# Design review of a nanobody against a nuclear transport factor 2 family protein

The target was a nuclear transport factor 2 family protein from a Dehalococcoidia bacterium, possibly a single domain of it. The binder was a 113-residue nanobody. All structures and binding outcomes here were predicted by computer, and none was measured.

Target sequence: MSQDEDRIAMLRRLYEAFNRRDIDAVLPMLTEDIDWPNMMERTRAVGHDEVRAYWEYQFTQVSPNVEPVAFEIDEDRVLVAVHQVIRALDGSIRSNTHIAHAYAFDGPLIASMHVYANMDDAWAGED

Starting design: DVQLVESGGGLVQPGGSLRLSCAASESVSSRNIMAWYRQGPGEQRELVAVIARSGIPDYADSVKGRFTISRDNAKNMVYLLMSNLRPEDTAVYYCNRWPGEPWGQGTQVTVSS

In silico complex, binder last:
């Protein structure tokens, strides 16, 4: 399989694991110094401990479901078209959005992720 | 500026096949994730298939293995080949760029004996 195919396959597994709340399955896909968005506080979570703490807290507040719809390759990044449904813990829908994720890699591991309002913004944000 | 025209629908027997076509402008088809959606009677519109700019496809579970999305960027066309059709596939089918708006008239597919 090509590097792009391997990265896409890993990302599919990442979303599946996240949606079942399996943090332990996701962390090994991330670099030691992973840079991940904390969308609840509008800041960054850096490293495995901060990412775990953020996700554990998030799951006590809301129930996100994040479905990858399509994958695009932009040189060494993978851009993902995402359908995100966030439910309250009682199951009521709080939001239903179509957004974009951009992943950068260090070798076989994810080094950073950024959230964009749409795919056009993700393409433009390739700084 | 978004101009998308769906065609190829019709009446077909269960187990039959149809090929839907979507004519789009170059700027729409070549620069976007293209998708087929459908809406059955009294139902919400659902995503059926997508194709990335690179040509990577993805499908709803309900059609996986039976439907094939493809694109021809030289002709600014997107296609949906539907095989082994079932009555449950009866719907108006829409082509659009993901995540889709505004919507056109679509093309009706009716699967009935």
């Amino acid at each position: 399989m090509s590097q792009d195919e391997d990265r896409i396959a890993m990302l599919r597994r990442l979303y599946e694991a996240f949606n079942r709340r399996d943090i332990d399955a996701v962390l090994p896909m991330l670099t030691e110094d992973i840079d991940w968005p904390n969308m609840m506080e509008r800041t960054r979570a850096v490293g495995h401990d901060e990412v775990r703490a953020y996700w554990e807290y998030q799951f006590t507040q809301v129930s996100p479901n994040v479905e990858p719809v399509a994958f695009e390759i932009d040189e060494d990044r993978v851009l993902v078209a995402v359908h995100q449904v966030i439910r309250a813990l009682d199951g009521s829908i709080r939001s239903n959005t179509h957004i974009a994720h951009a992943y950068a890699f260090d070798g076989p591991l994810i080094a950073s992720m950024h959230v964009y309002a749409n795919m056009d913004d993700a393409w433009a944000g390739e700084d | 500026d978004v101009q998308l025209v769906e065609s190829g629908g019709g009446l077909v027997q269960p187990g039959g096949s149809l090929r839907l076509s979507c004519a789009a402008s170059e700027s729409v088809s070549s620069r976007n994730i293209m998708a087929w959606y459908r809406q059955g009677p009294g139902e919400q519109r659902e995503l059926v298939a997508v194709i990335a700019r690179s040509g990577i496809p993805d499908y709803a579970d309900s059609v996986k293995g039976r439907f094939t999305i493809s694109r021809d960027n030289a002709k600014n066309m997107v296609y949906l080949l539907m095989s082994n059709l079932r009555p449950e596939d009866t719907a108006v089918y829409y082509c659009n760029r993901w995540p889709g708006e505004p919507w056109g008239q679509g093309t009706q597919v009716t699967v009935s004996s």

Numbering runs sequentially along each chain rather than following an antibody scheme. The starting design sat mainly against the target's strands. Its CDR1 residue Ile33 rested on target Ala70 and Met119. In CDR2, Val50 met target Val69, Ala52 and Arg53 met target Glu72, and Asp58 paired with target Arg12. In CDR3, Trp98 covered target Val69, Ala81, Val82 and His98, with Pro99 also against that histidine. Each variant changed the binder and was compared with the running best, initially this design.

Variant 1. Isoleucine 33, which lay against target Ala70 and Met119, was changed to glycine. Predicted engagement of the target waned sharply, and no reliable pose emerged. Removing the side chain probably left a hydrophobic patch uncovered and made CDR1 more flexible.

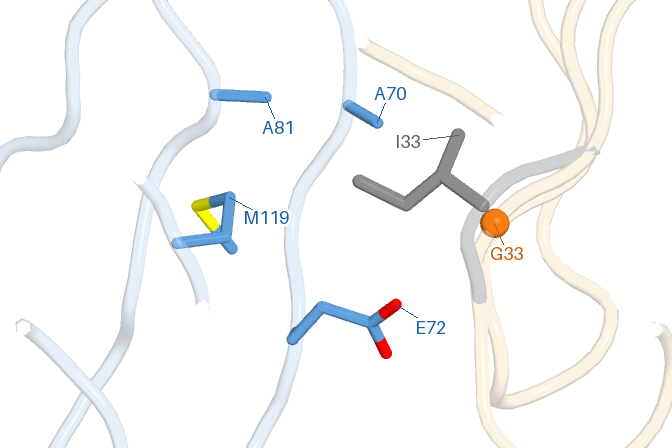
Isoleucine 33 to glycine, laid onto the starting pose near target Ala70 and Met119, with the old side chain gray, the new residue orange and target residues blue. Dashes in these pictures mark polar contacts in a single prediction; the text goes by what most predictions agree on, which may be fewer bonds.

Variant 2. Isoleucine 33 went to threonine and arginine 53 to isoleucine. Arg53 had made a backbone hydrogen bond to target Glu72 and leaned on both Glu72 and Trp123. The variant was predicted to be a much weaker binder, with no settled placement. Threonine offers less nonpolar surface than isoleucine, but either change could have been responsible.

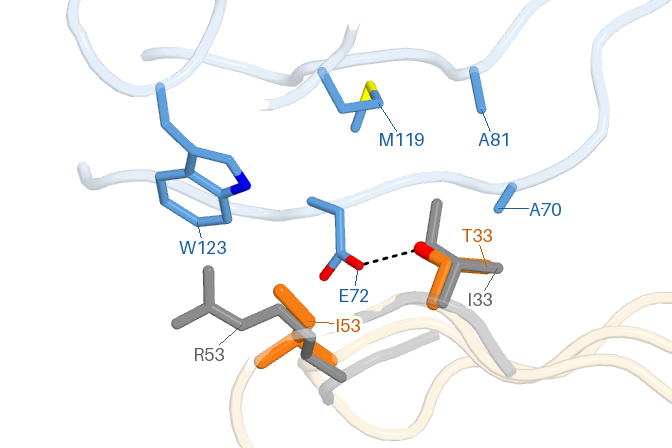
Isoleucine 33 to threonine and arginine 53 to isoleucine, with target Ala70, Glu72, Met119 and Trp123.

Variant 3. Serine 54, a CDR2 residue that only grazed target Phe71 and Glu72, became tyrosine. Set against the running best, its modelled binding was far inferior, and its position on the target was uncertain. The loop may have had no room for a ring so close to the target strand.

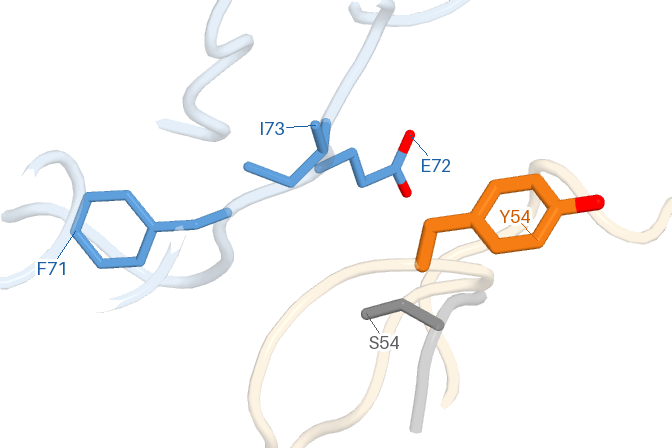
Serine 54 to tyrosine beside target Phe71, Glu72 and Ile73.

Variant 4. Isoleucine 56, in light contact with target Ile8 and Phe71, was shortened to valine. The computed verdict was detrimental. Valine brushed the same residues, so the contacts did not explain the loss, though one carbon fewer may have meant a looser fit.

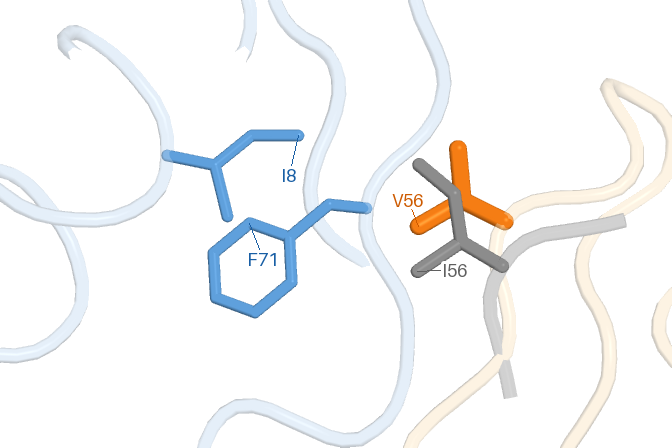
Isoleucine 56 to valine beside target Ile8 and Phe71.

Variant 5. Isoleucine 33, on target Ala70 and Met119, went to methionine, and arginine 53, on target Glu72 and Trp123, went to lysine. The pair was predicted to be highly unfavorable for binding and gave no dependable pose. Keeping the hydrophobicity and the positive charge was not enough, which suggested that shape mattered at one or both sites.

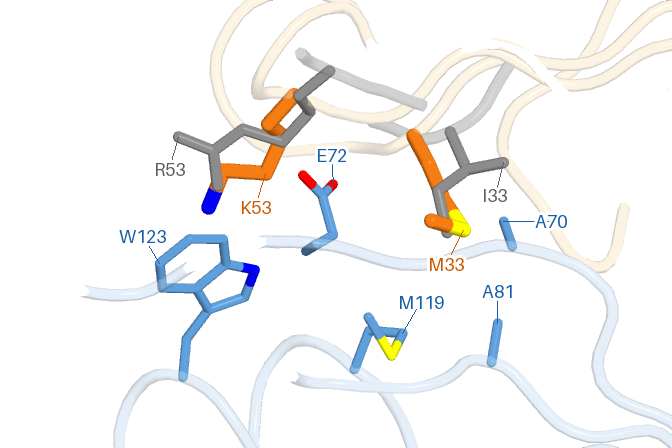
Isoleucine 33 to methionine and arginine 53 to lysine, with target Ala70, Glu72, Met119 and Trp123.

Variant 6. Aspartate 58, which formed a salt bridge with target Arg12, became tryptophan. Relative to the running best, this made a far poorer predicted binder, which could not be placed with confidence. The large ring gave up the charge pairing and probably crowded a polar site.

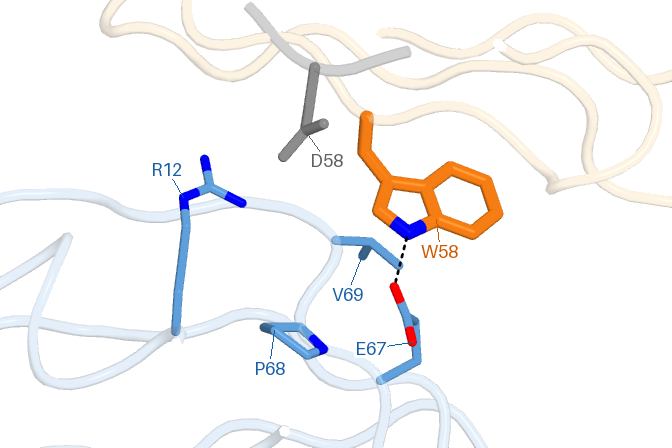
Aspartate 58 to tryptophan near target Arg12, Glu67, Pro68 and Val69.

Variant 7. Valine 50, against target Val69, went to isoleucine, and proline 99, against target His98, went to threonine. Modelled engagement fell steeply, leaving no convincing pose. Extra bulk at 50 or a less rigid CDR3 could each have been the cause.

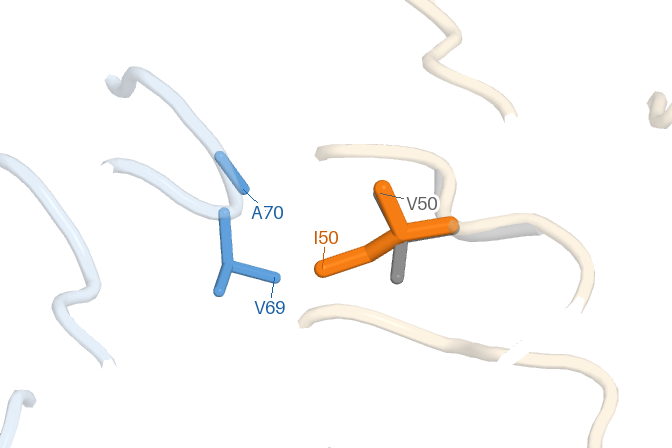
Valine 50 to isoleucine, laid onto the starting pose beside target Val69 and Ala70.

Variant 8. Aspartate 58, the partner of target Arg12, went to leucine. Tryptophan 98, which spanned target Val69, Ala81, Val82 and His98, went to isoleucine. The result was expected to be a much weaker binder and had no trustworthy pose. A salt bridge and a broad ring were removed together, so their costs could not be separated.

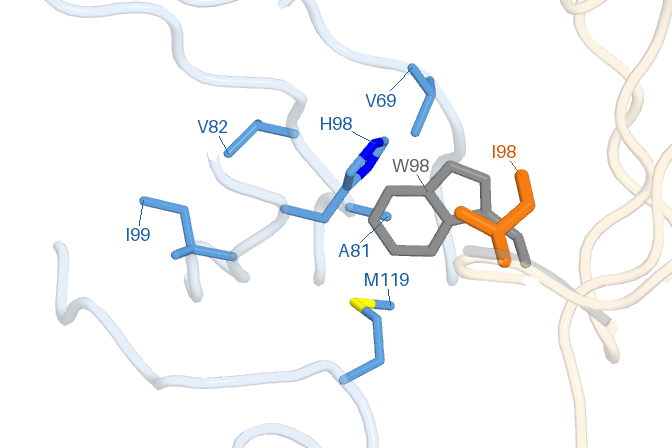
Tryptophan 98 to isoleucine among target Val69, Ala81, Val82 and His98.

Variant 9. Arginine 53, with its backbone bond to target Glu72 and its packing on Glu72 and Trp123, became aspartate. Predicted binding was far superior, and this became the running best. Asp53 kept only the backbone bond, while the binder's Arg31 came to lie on target Trp123. Charge did not explain the gain, since an acid now sat near an acid. A short side chain may have let the loops settle better.

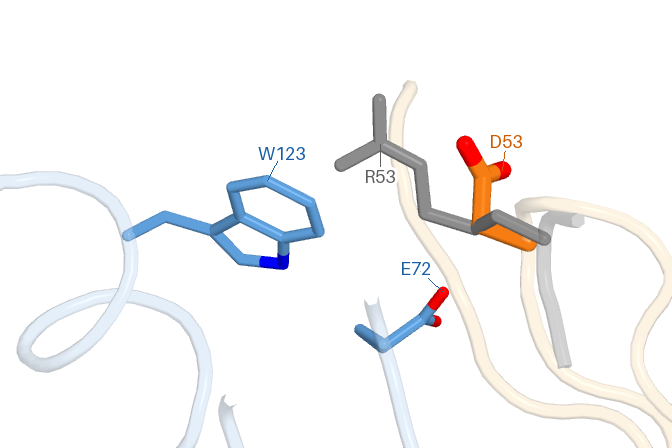
Arginine 53 to aspartate near target Glu72 and Trp123.

Variant 10. Aspartate 58, salt-bridged to target Arg12, became asparagine. The computed verdict was beneficial, and the change was carried forward. Asn58 hydrogen-bonded to target Arg12 and to the backbone of Pro68 and Val69, and also packed against Val69. An amide can donate hydrogen bonds as well as accept them, which probably suited the exposed strand backbone. Elsewhere, the binder's Arg31 gained a salt bridge to target Asp74 and a hydrogen bond to the Trp123 backbone, and its Ile33 reached that tryptophan.

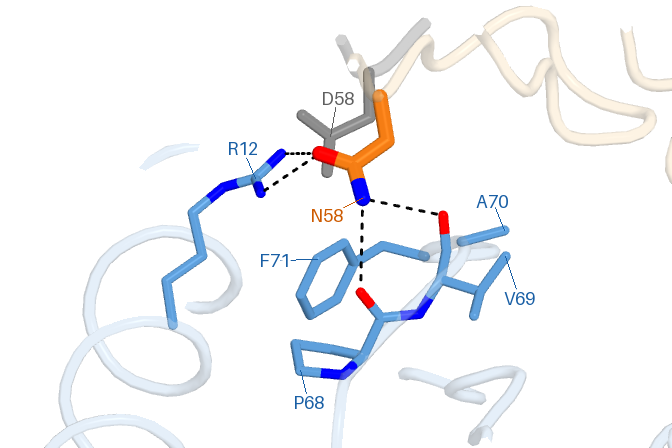
Aspartate 58 to asparagine with target Arg12, Pro68 and Val69.

Variant 11. Asparagine 32, a CDR1 residue that just brushed target Trp123, became glycine. This was predicted to be unfavorable for binding. Gly32 made no lasting contact, and the contacts that the binder's Arg31 and Ile33 had gained in variant 10 disappeared. The asparagine may have served mainly to hold the loop in shape.

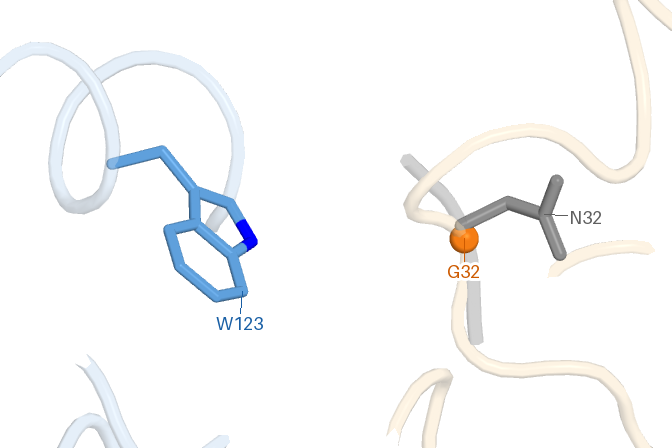
Asparagine 32 to glycine beside target Trp123.

Variant 12. Aspartate 53, bonded through its backbone to target Glu72, was lengthened to glutamate. Relative to the running best, this made a poorer binder in the model. The bond and the charge were both retained, which suggested that aspartate's advantage lay in its compactness.

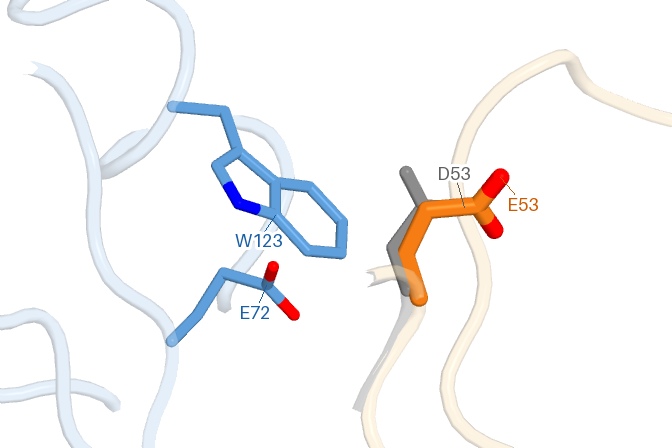
Aspartate 53 to glutamate near target Glu72 and Trp123.

Variant 13. Tryptophan 98, spread over target Val69, Ala81, Val82 and His98, became leucine. Predicted engagement weakened greatly. Leucine reached only Val69. The binder's Val50 shifted from target Val69 to Ala70, its Pro99 left target His98, and its Arg31 lost the bond to the target's Trp123 backbone. Leucine was apparently too small to fill the patch and steady the interface.

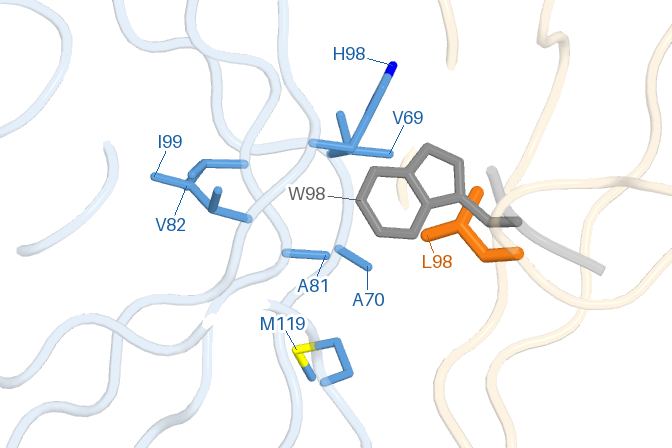
Tryptophan 98 to leucine among target Val69, Ala81, Val82 and His98.

Variant 14. Arginine 31, which engaged target Asp74 and Trp123, went to glycine, and valine 50, on target Val69, went to serine. The variant was predicted to be a stronger binder and became the running best. Gly31 had no steady contact, and the binder's Ile33 left target Trp123. Ser50 still packed on target Val69 and added a hydrogen bond to its backbone. The binder's framework Leu47 now met target Glu67 and Val69, and its Asn58 met target Phe71. A closer fit along the strand seemed to outweigh the lost CDR1 contacts, though this variant alone could not apportion the credit.

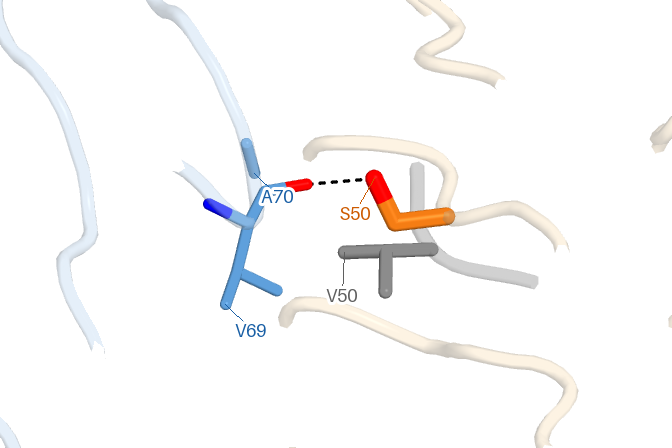
Valine 50 to serine beside target Val69 and Ala70.

Variant 15. Tryptophan 98, still covering the patch around target Val69 and His98, became arginine. Against the running best, modelled binding was far inferior, with no credible pose. A flexible, charged side chain was probably a poor substitute for a broad ring on this largely nonpolar surface.

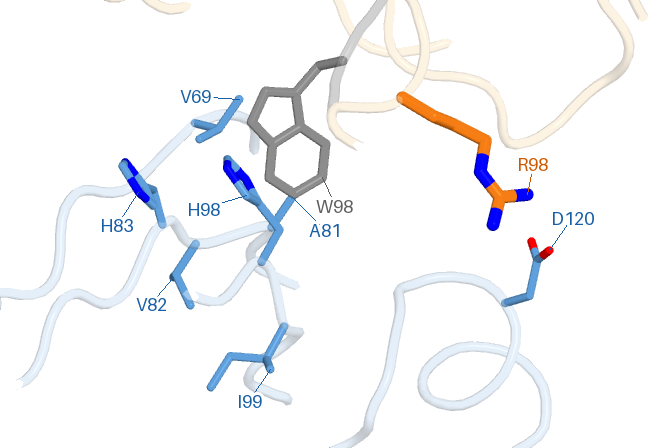
Tryptophan 98 to arginine among target Val69, Ala81, Val82 and His98.

Variant 16. Serine 50, hydrogen-bonded to the backbone of target Val69, was returned to valine. The computed verdict was strongly detrimental. Valine packed on Val69 but could not make the bond. The binder's Leu47 lost target Glu67, and its Ile56 and Asn58 lost target Phe71. This isolated the serine's value and suggested that a small hydroxyl side chain let neighboring residues close onto the target.

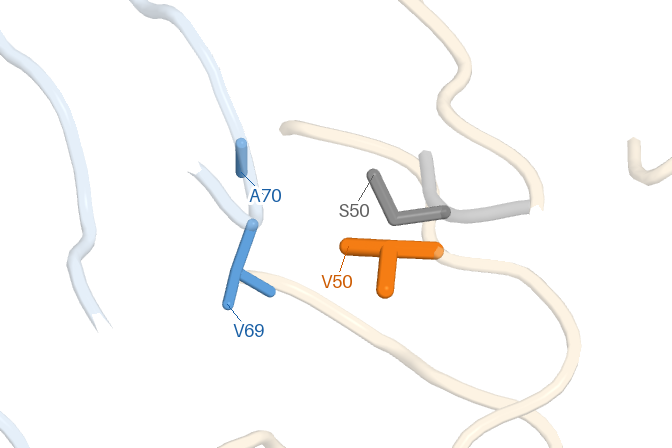
Serine 50 to valine beside target Val69 and Ala70.

Variant 17. Serine 50, bonded to target Val69, went to valine, and aspartate 53, bonded to target Glu72, went to arginine. Together they were predicted to be very unfavorable for binding. Arg53 kept the backbone bond, packed on target Glu72 and Trp123, and formed a salt bridge with target Asp120, but the losses of variant 16 recurred. The added contacts did not make up for the valine, and the arginine's own effect was not isolated here.

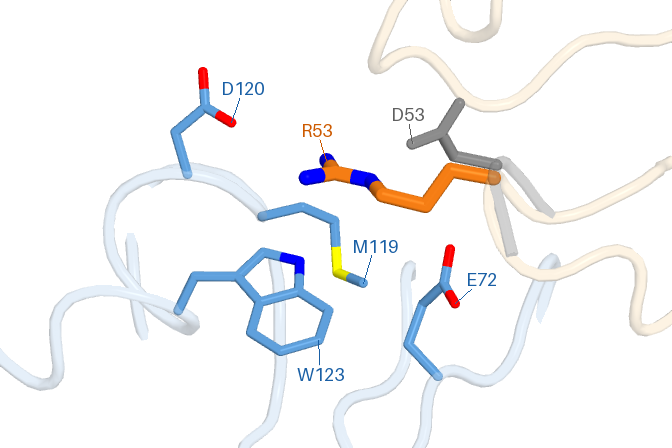
Aspartate 53 to arginine near target Glu72, Asp120 and Trp123.

The best design overall was variant 14, which differed from the start by Gly31, Ser50, Asp53 and Asn58. Its predicted binding was far better than the starting design's, and its interface was modelled with confidence.

Final design: DVQLVESGGGLVQPGGSLRLSCAASESVSSGNIMAWYRQGPGEQRELVASIADSGIPNYADSVKGRFTISRDNAKNMVYLLMSNLRPEDTAVYYCNRWPGEPWGQGTQVTVSS

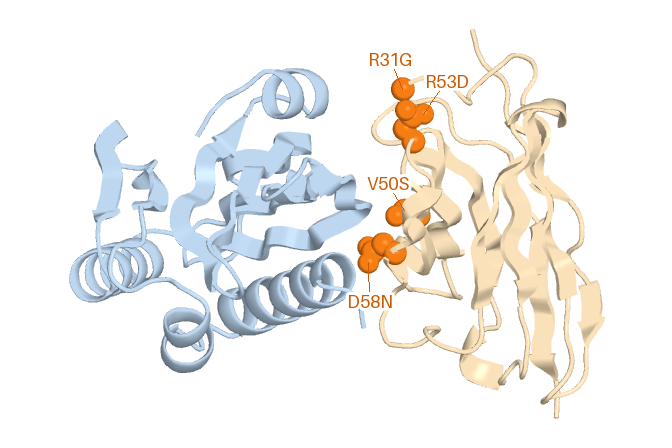
The whole final complex, with the target pale blue, the binder pale orange and the side chains that differ from the start as orange spheres.

The predictions favored a binder whose CDR2 followed the target strand from Glu67 to Glu72 with compact polar side chains. Serine at 50 and asparagine at 58 bonded to the target's backbone, with the asparagine also reaching target Arg12. Aspartate was preferred at 53, and the neighboring Ser54 hydrogen-bonded to target Glu72. The favored nonpolar contacts came from tryptophan at 98 over target Val69, Ala81, Val82 and His98, isoleucine at 33 on target Ala70, and isoleucine at 56 on target Phe71.

The binder's Leu47, Ala52 and Pro99 added packing, and its Tyr59 and Asp61 also engaged target Arg12, but none was varied alone. Two like-charge pairings remained untested: binder Asp61 near target Glu16, and binder Lys64 near target Arg12.

The predictions argued against large rings at 54 or 58, longer side chains at 53, valine at 50, glycine at 32 or 33, and every tested replacement of Trp98. Salt bridges were a poor guide, since those from binder positions 31 and 58 were both given up in variants predicted to bind better.